Student: The target is the twitching motility response regulator PilH from an unclassified Massilia: MASQKILVVDDSASQRMLVAALLTQEGHQVIMACDGEEAVRLSKSELPDLIIMDIVMPGLNGFQATRAITSDEATWHIPVILLTSKDMDSDRVWALRQGATAFMNKPLNHSALLELVNTLA

The starting design is a 92-residue minibinder: DFKKELLKLLEELIKLVLSKDPGKKKQIRKVFRKIRKILRKHPEHLKDIKDAFQEFQRALFSPKSDEEKAKEMRRVYRKFSKRFKKAERKQQ

Computed backbone of the complex, before any changes:
């Protein structure tokens, strides 16, 4: 009964659909964006409870999209989880400076992702 | 005035994190949404409160025990309270 509205952002259709399917099976409402600009737009119009954001995307990347969301008066308080293929201390520090709430490495541990997502569930 | 309401809601979140009520996560979500609504209505104080609220969120979403989360959230709550008092003095 405790469903969340979650925005999943990834330019890879297969990875985006995998994460969306996992969250839908858990009973959450999932909204998908294929790039950072769409993510910023949907964060304003949909006001999701949580954003799962891939970092590496063409155009507006996940760090830039996170900064845009966390700098906007309407959306800055939405928790953003950044996903990365690399686990470097500099990326973790930079993610925090952009206002990210959490940071996870790929390939995703599904149980760890669900535990994080279900903080509000 | 909104600052007092915000502080009460943040304190309520900390109590809910420690609660044994099986419905606590739904209650946490409702309180969290109320906080976000207040923050959206008062953008003039964003500069004073943003980084503290982001720290509060990070504690809430951390993979720590409920007791450790609450301890960290209380530390951030006190930073919040101090910044509100400091901002009030500047407006005087």
């Amino acid at each position: 009964m405790a469903s969340q509205k979650i925005l999943v952002v990834d330019d890879s259709a297969s990875q985006r659909m995998l994460v969306a399917a996992l969250l839908t099976q858990e009973g959450h409402q999932v909204i998908m964006a294929c790039d950072g600009e769409e993510a910023v737009r949907l964060s304003k119009s949909e006001l999701p409870d949580l954003i799962i954001m891939d970092i590496v995307m063409p155009g507006l990347n996940g760090f830039q999209a996170t900064r845009a969301i966390t700098s906007d008066e309407a959306t800055w308080h939405i928790p953003v989880i950044l996903l990365t293929s690399k686990d470097m201390d500099s990326d973790r520090v930079w993610a925090l400076r952009q206002g990210a709430t959490a940071f996870m490495n790929k390939p995703l541990n599904h149980s760890a992702l669900l535990e994080l997502v279900n903080t509000l569930a | 005035d909104f600052k007092k309401e915000l502080l009460k809601l943040l304190e309520e979140l900390i109590k809910l994190v420690l609660s044994k009520d099986p419905g606590k996560k739904k209650q946490i979500r409702k309180v969290f949404r109320k906080i976000r609504k207040i923050l959206r209505k008062h953008p003039e104080h964003l500069k004073d409160i943003k980084d503290a609220f982001q720290e509060f969120q990070r504690a809430l979403f951390s993979p720590k025990s409920d007791e450790e989360k609450a301890k960290e959230m209380r530390r951030v709550y006190r930073k919040f309270s101090k910044r509100f008092k400091k901002a009030e003095r500047k407006q005087q």

How does it sit?

Tutor: Every structure and outcome here is computed, not measured. The binder lays its second and third helices against PilH. Its Phe32 and Phe61 meet a hydrophobic patch around target Pro79 and Leu120, while its Leu39, Leu46, Lys50 and Phe53 gather around target Trp76. Binder Arg33 and Arg36 form salt bridges with target Asp49. Each round mutates the parent, meaning the best binder so far.

Student: With L60H, is binding tightened or loosened?

Tutor: Loosened, by the look of the prediction. Leu60, on helix 3, rests against target Thr119, whereas histidine finds no lasting partner and the binder moves. This spot probably prefers a nonpolar side chain. The starting design remains the parent.

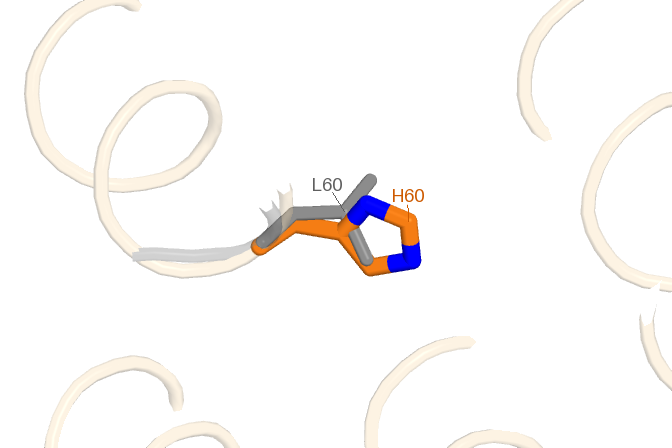
L60H, with the old binder overlaid on the new pose, the old side chain gray and the new one orange; target residues, blue in these close-ups, are too distant to appear. Throughout, dashed lines are the polar contacts of just the one model drawn; the text goes by what most predictions agree on, which may be fewer bonds.

Student: Is binding enhanced by R58V?

Tutor: No, it is predicted to diminish. Arg58, on helix 3, lies against target Leu96 and Thr101 and hydrogen-bonds to the backbone at Leu96 and Ala100. Valine, short and without a side-chain donor, keeps only the Leu96 contact, and the binder repositions. We keep arginine.

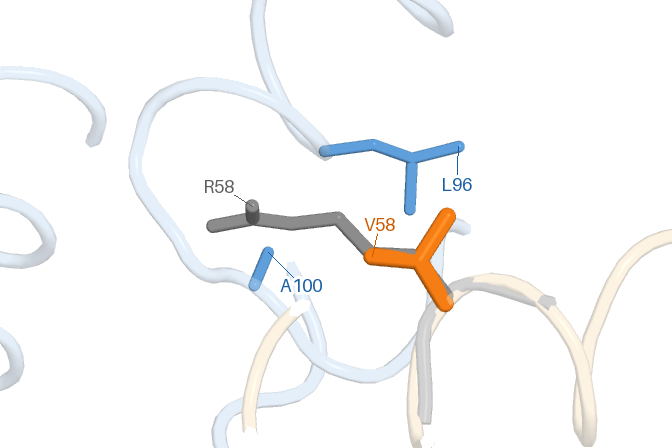
R58V near target Leu96 and Ala100, with the old binder overlaid on the new pose.

Student: Suppose we introduce K26V, R33E and L39W. What happens?

Tutor: Predicted binding falls sharply, leaving no reliable complex, so the parent stands. On helix 2, Lys26 has no regular partner, Arg33 pairs with target Asp49, and Leu39 touches target Trp76. Glutamate could repel Asp49 and tryptophan could crowd Trp76, but their effects can't be separated.

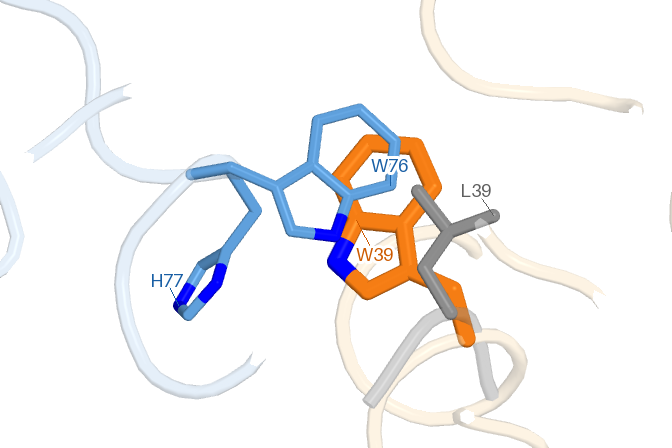
L39W with target Trp76 and His77.

Student: Rate P43Y, K50S and F53M together: helps, hurts or neutral?

Tutor: The set hurts badly in the model and is dropped. Pro43, in the loop between the two helices, touches target Glu73. On helix 3, Lys50 bonds to the target's Thr70 backbone and flanks Trp76, while Phe53 meets Trp76 and His77. No placement is trustworthy afterward, perhaps because Trp76 loses both a long chain and an aromatic neighbor.

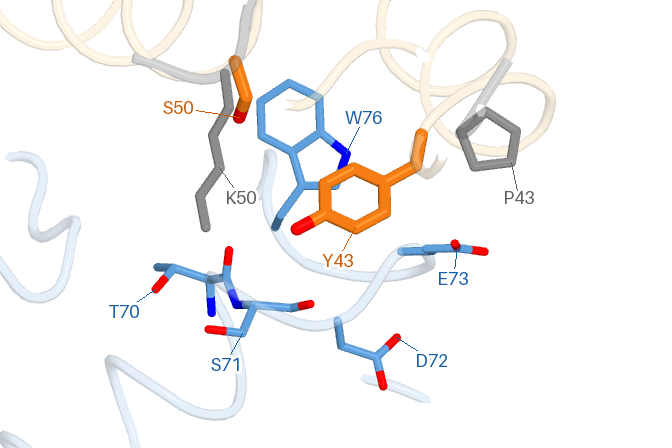
K50S and P43Y overlaid on the earlier pose, with target Thr70, Glu73 and Trp76.

Student: Do R36L, L39I and R58A compromise recognition?

Tutor: Yes, predicted recognition suffers. Arg36, on helix 2, bonds with target Pro48, Asp49 and His77; leucine instead touches Leu120 as the binder shifts. Ile39 retains target Trp76 and adds His77, while Ala58 only grazes target Leu96. Losing both arginines' polar bonds is a plausible cause, and the parent stays.

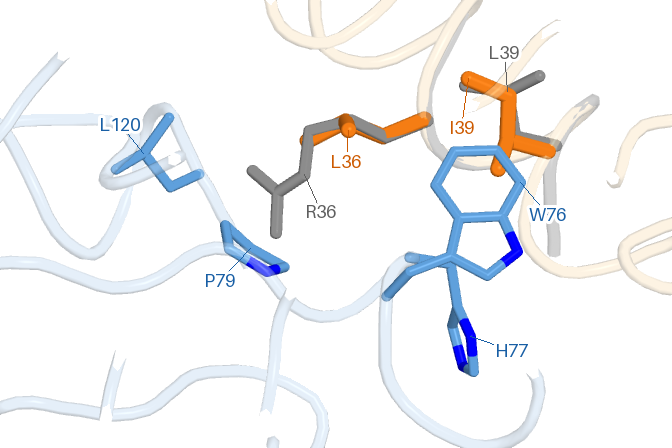
R36L and L39I with target Trp76, His77, Pro79 and Leu120, the old binder overlaid on the new pose.

Student: In the model, does Q57M tighten or loosen the complex?

Tutor: It tightens the modelled complex and gives us a new parent. Gln57, on helix 3, hydrogen-bonds to the target's His77 backbone. Methionine gives that up to nestle against His77 and Pro79, and binder Gln54 gains bonds to the target backbone at Thr70 and Trp76. A flexible nonpolar chain seems to suit the edge of the hydrophobic patch.

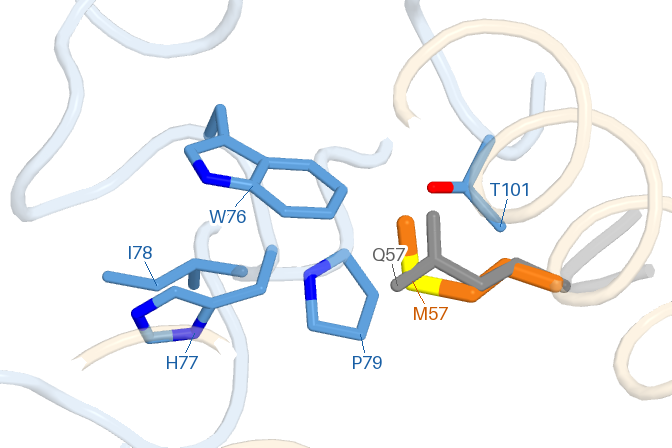
Q57M with target Trp76, His77, Ile78, Pro79 and Thr101.

Student: With F61Y, is binding tightened or loosened?

Tutor: Greatly loosened, going by the prediction, so phenylalanine stays. Phe61, on helix 3, sits among target Leu50, Pro79, Thr101, Leu116, Thr119 and Leu120. With tyrosine, no dependable arrangement emerges. The added hydroxyl probably lacks room or a bonding partner in this largely nonpolar pocket.

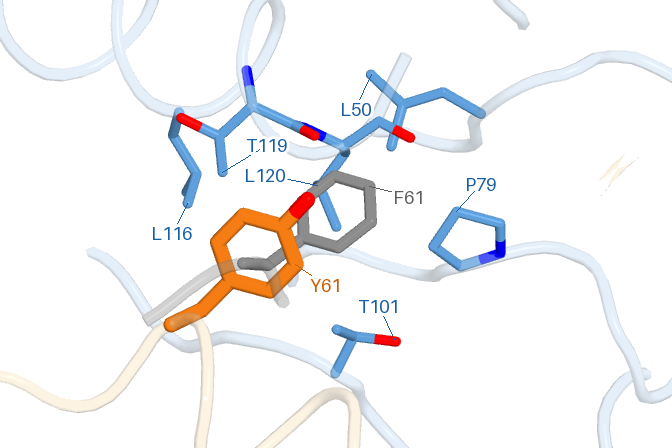
F61Y with target Leu50, Pro79, Thr101, Leu116, Thr119 and Leu120.

Student: Does F53Y enhance binding?

Tutor: No, computed binding is diminished. Phe53 touches both Trp76 and His77 of the target, but tyrosine keeps only Trp76, and the binder settles differently. The hydroxyl may disturb the ring's fit against that loop. The parent is unchanged.

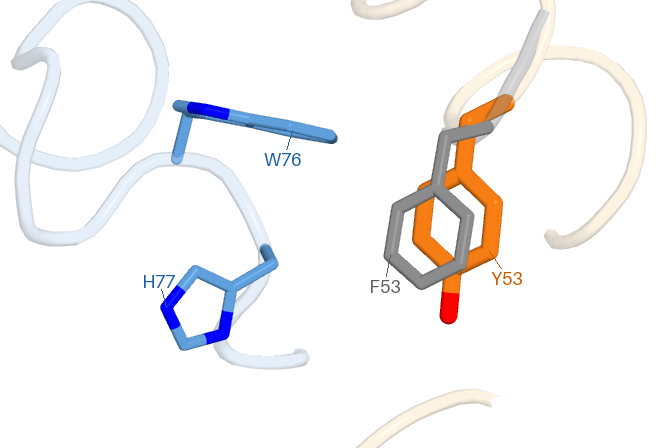
F53Y with target Trp76 and His77.

Student: What happens if we introduce R33L, L46M and L60D?

Tutor: Expected binding drops steeply, and none is kept. In the parent, Arg33 bonds with target Ser3 and Asp49, Leu46 on helix 3 touches target Glu73 and Trp76, and Leu60 meets target Thr119. The variant has no credible docking. Losing a salt bridge and putting a charge at position 60 could both contribute.

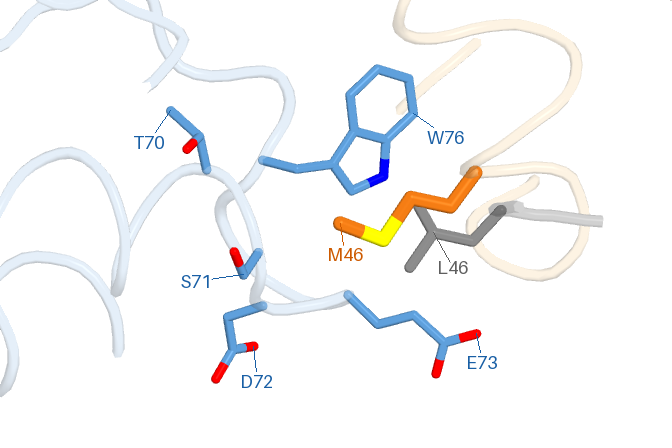
L46M with target Thr70, Ser71, Asp72, Glu73 and Trp76.

Student: How would you rate R58N?

Tutor: It hurts considerably in the prediction. Arg58 here touches target Leu96 and Thr101 and bonds to the Ala100 backbone. Asparagine retains only Leu96, and the binder is displaced. It can donate hydrogen bonds but is probably too short to make this one, so arginine remains.

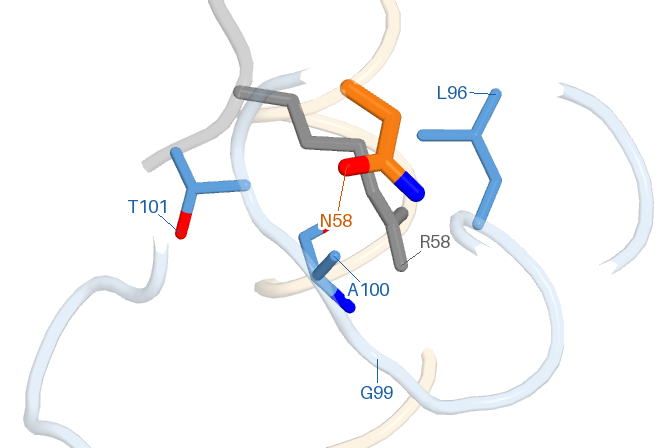
R58N with target Leu96, Gly99, Ala100 and Thr101.

Student: Does P43K compromise recognition?

Tutor: No, predicted recognition improves, and Lys43 joins Met57 in the parent. Like proline, lysine touches target Glu73 from the loop. Elsewhere, binder Arg29 gains a bond to the target's Ala121 backbone, and Met57 reaches target Ile78. A positive charge near Glu73 or a freer loop may help, though no salt bridge appears there in this model.

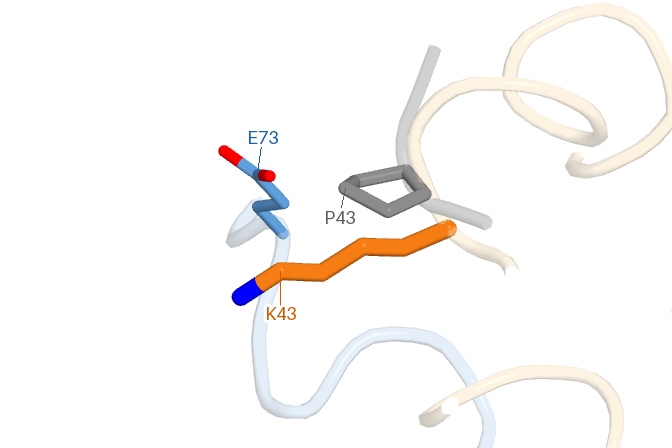
P43K with target Glu73.

Student: Does R58Q tighten or loosen the modelled complex?

Tutor: It loosens it in the model, so the parent holds. Arg58 now touches only target Thr101, while glutamine touches Leu96 and bonds to the backbone at Leu96 and Ala100. Those local gains don't explain the result. The binder also shifts, and its Lys25 and Arg29 lose contacts at the target's C-terminus, which may outweigh them.

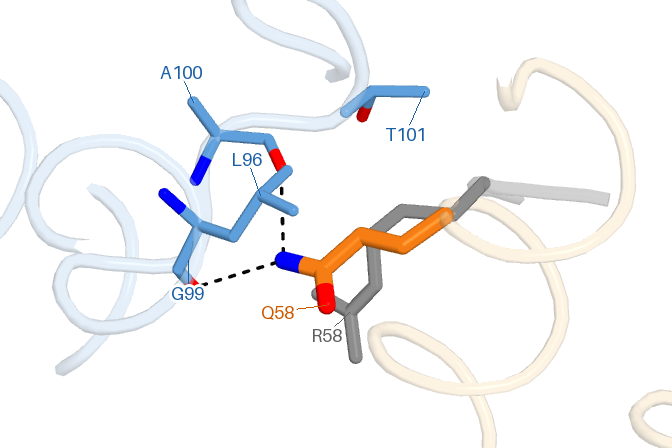
R58Q with target Leu96, Gly99, Ala100 and Thr101.

Student: With R29S, R33Y and R36E, is binding tightened or loosened?

Tutor: Severely loosened, the model suggests, and we keep all three arginines. On helix 2, Arg29 contacts target Ala2, Leu120 and Ala121, while Arg33 and Arg36 pair with target Asp49. The variant finds no convincing placement. Removing these positive charges and setting glutamate near Asp49 probably spoils the electrostatic match.

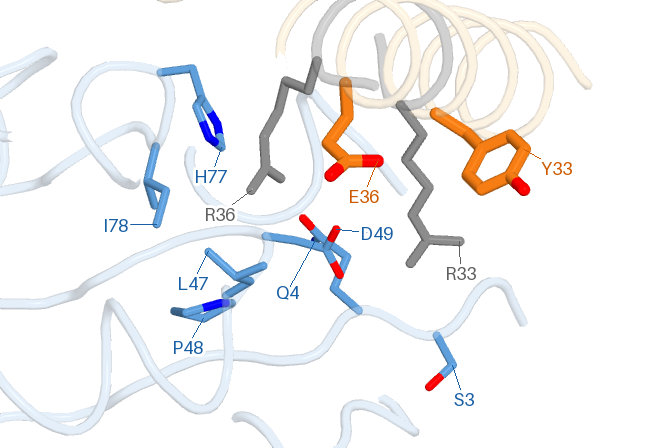
R36E and R33Y overlaid on the earlier pose, with target Ser3, Pro48, Asp49 and His77.

Student: Is binding enhanced by F32I?

Tutor: No, it is greatly diminished in the prediction. Phe32, on helix 2, spans target Pro79 and Leu120. Isoleucine merely brushes Thr119 and Leu120, and the binder changes position. Being hydrophobic seems insufficient without the ring's reach and flat face. Phenylalanine stays.

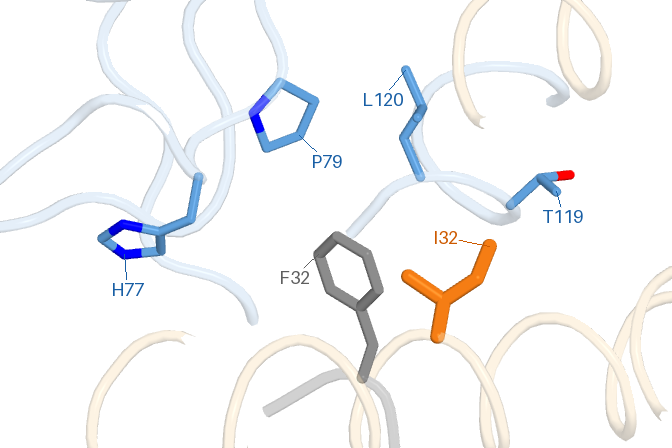
F32I with target His77, Pro79, Thr119 and Leu120.

Student: Suppose we introduce L39A, E44K and R58Q. What happens?

Tutor: Predicted binding increases, and all three enter the parent. Ala39 still touches target Trp76, and loop position 44 has no persistent partner as glutamate or lysine. Gln58 keeps target Thr101, adds Leu96 and bonds to the Ala100 backbone. Binder Lys25 and Ile28 also gain contact with target Leu120. Since R58Q alone fares worse on the same parent, the gain seems to need one or both companions, but we can't tell which.

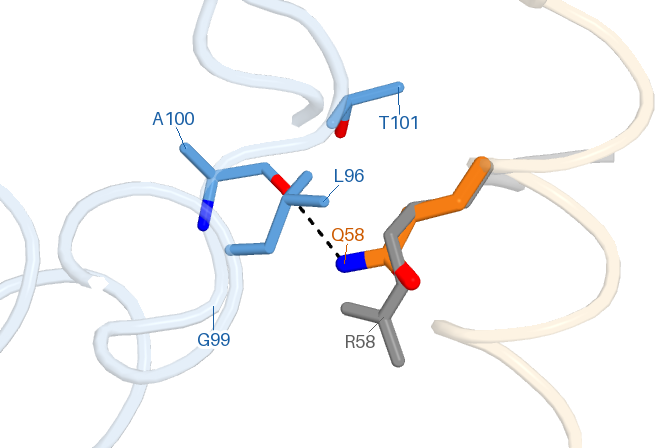
R58Q with target Leu96, Gly99, Ala100 and Thr101.

Student: Rate K25Y: helps, hurts or neutral?

Tutor: It hurts a great deal in the model, so lysine stays. Lys25, on helix 2, lies along target Thr119 and Leu120 and bonds to the Asn118 backbone. Tyrosine yields no reliable complex. A rigid, neutral ring probably cannot replace a flexible chain with a charged tip at the end of this target helix.

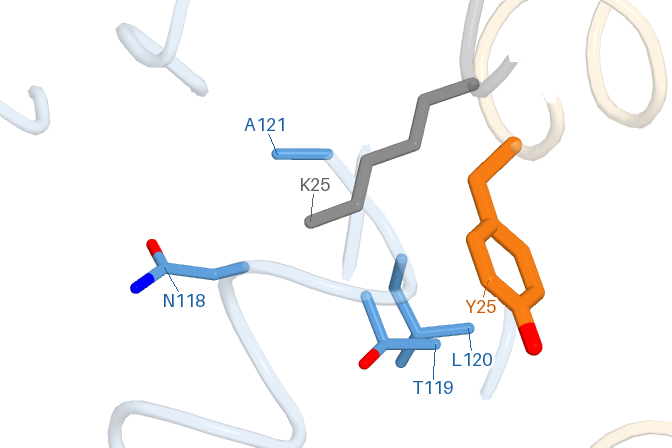
K25Y with target Asn118, Thr119, Leu120 and Ala121.

Student: Do L46F, K50M and Q54V compromise recognition?

Tutor: Yes, predicted recognition is heavily compromised, and the set is discarded. On helix 3, Leu46 and Lys50 flank target Trp76, while Lys50 and Gln54 bond to the target backbone at Thr70 and Trp76, respectively. The variant cannot be placed with any certainty. Methionine and valine lack the donors for those bonds, and phenylalanine may crowd the site, but no single cause is isolated.

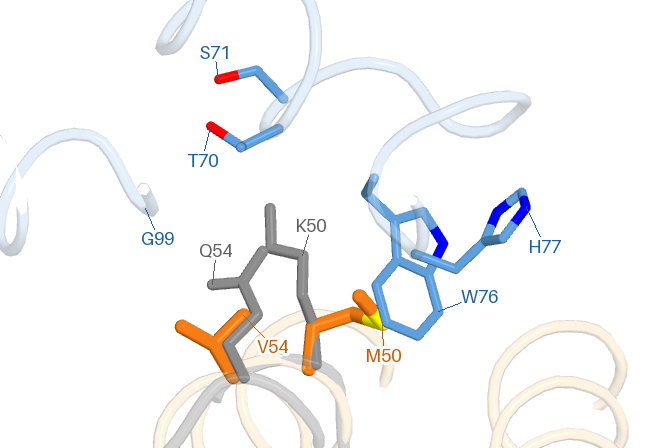
Q54V and K50M overlaid on the earlier pose, with target Thr70, Trp76, His77 and Gly99.

Student: Which design comes out best overall?

Tutor: The one carrying L39A, P43K, E44K, Q57M and R58Q, whose interface is confidently modelled and predicted to be far better than the start: DFKKELLKLLEELIKLVLSKDPGKKKQIRKVFRKIRKIARKHKKHLKDIKDAFQEFMQALFSPKSDEEKAKEMRRVYRKFSKRFKKAERKQQ

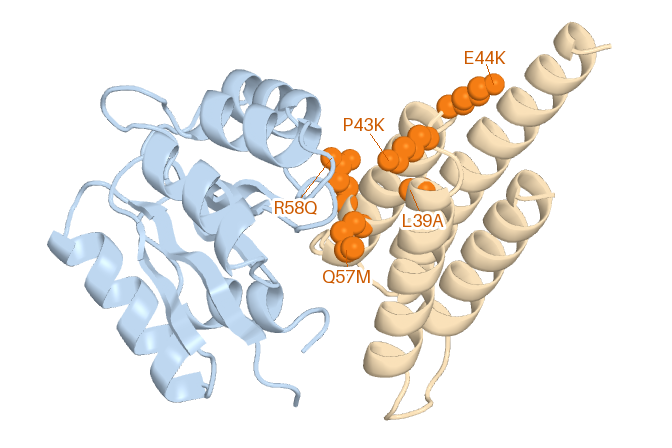
The final complex, with the target pale blue, the binder pale orange and side chains that differ from the start as orange spheres.

Student: So what does this target want from a binder?

Tutor: The predictions favor nonpolar side chains on its Pro79, Thr101 and C-terminal patch: binder Phe61 in the pocket, Leu60 alongside, and Met57, which ends up against target Thr101 and Leu120. They also favor Phe32, although it shows no steady contact in the final model. Around target Trp76 and His77, they favor binder Phe53, with Arg36, Leu46 and a small Ala39 present in the best design.

At the rim, they favor long polar chains: binder Lys25, Arg29, Lys50 and Gln54 bond to the target backbone, and Lys43 finally forms a salt bridge with target Glu73. Position 58 suits arginine or, in the right company, glutamine.

They disfavor hydroxyls on rings 53 and 61, isoleucine at 32, histidine at 60, tyrosine at 25 and short chains at 58. Acidic residues facing target Asp49 also look unfavorable, though that evidence comes only from combined mutations.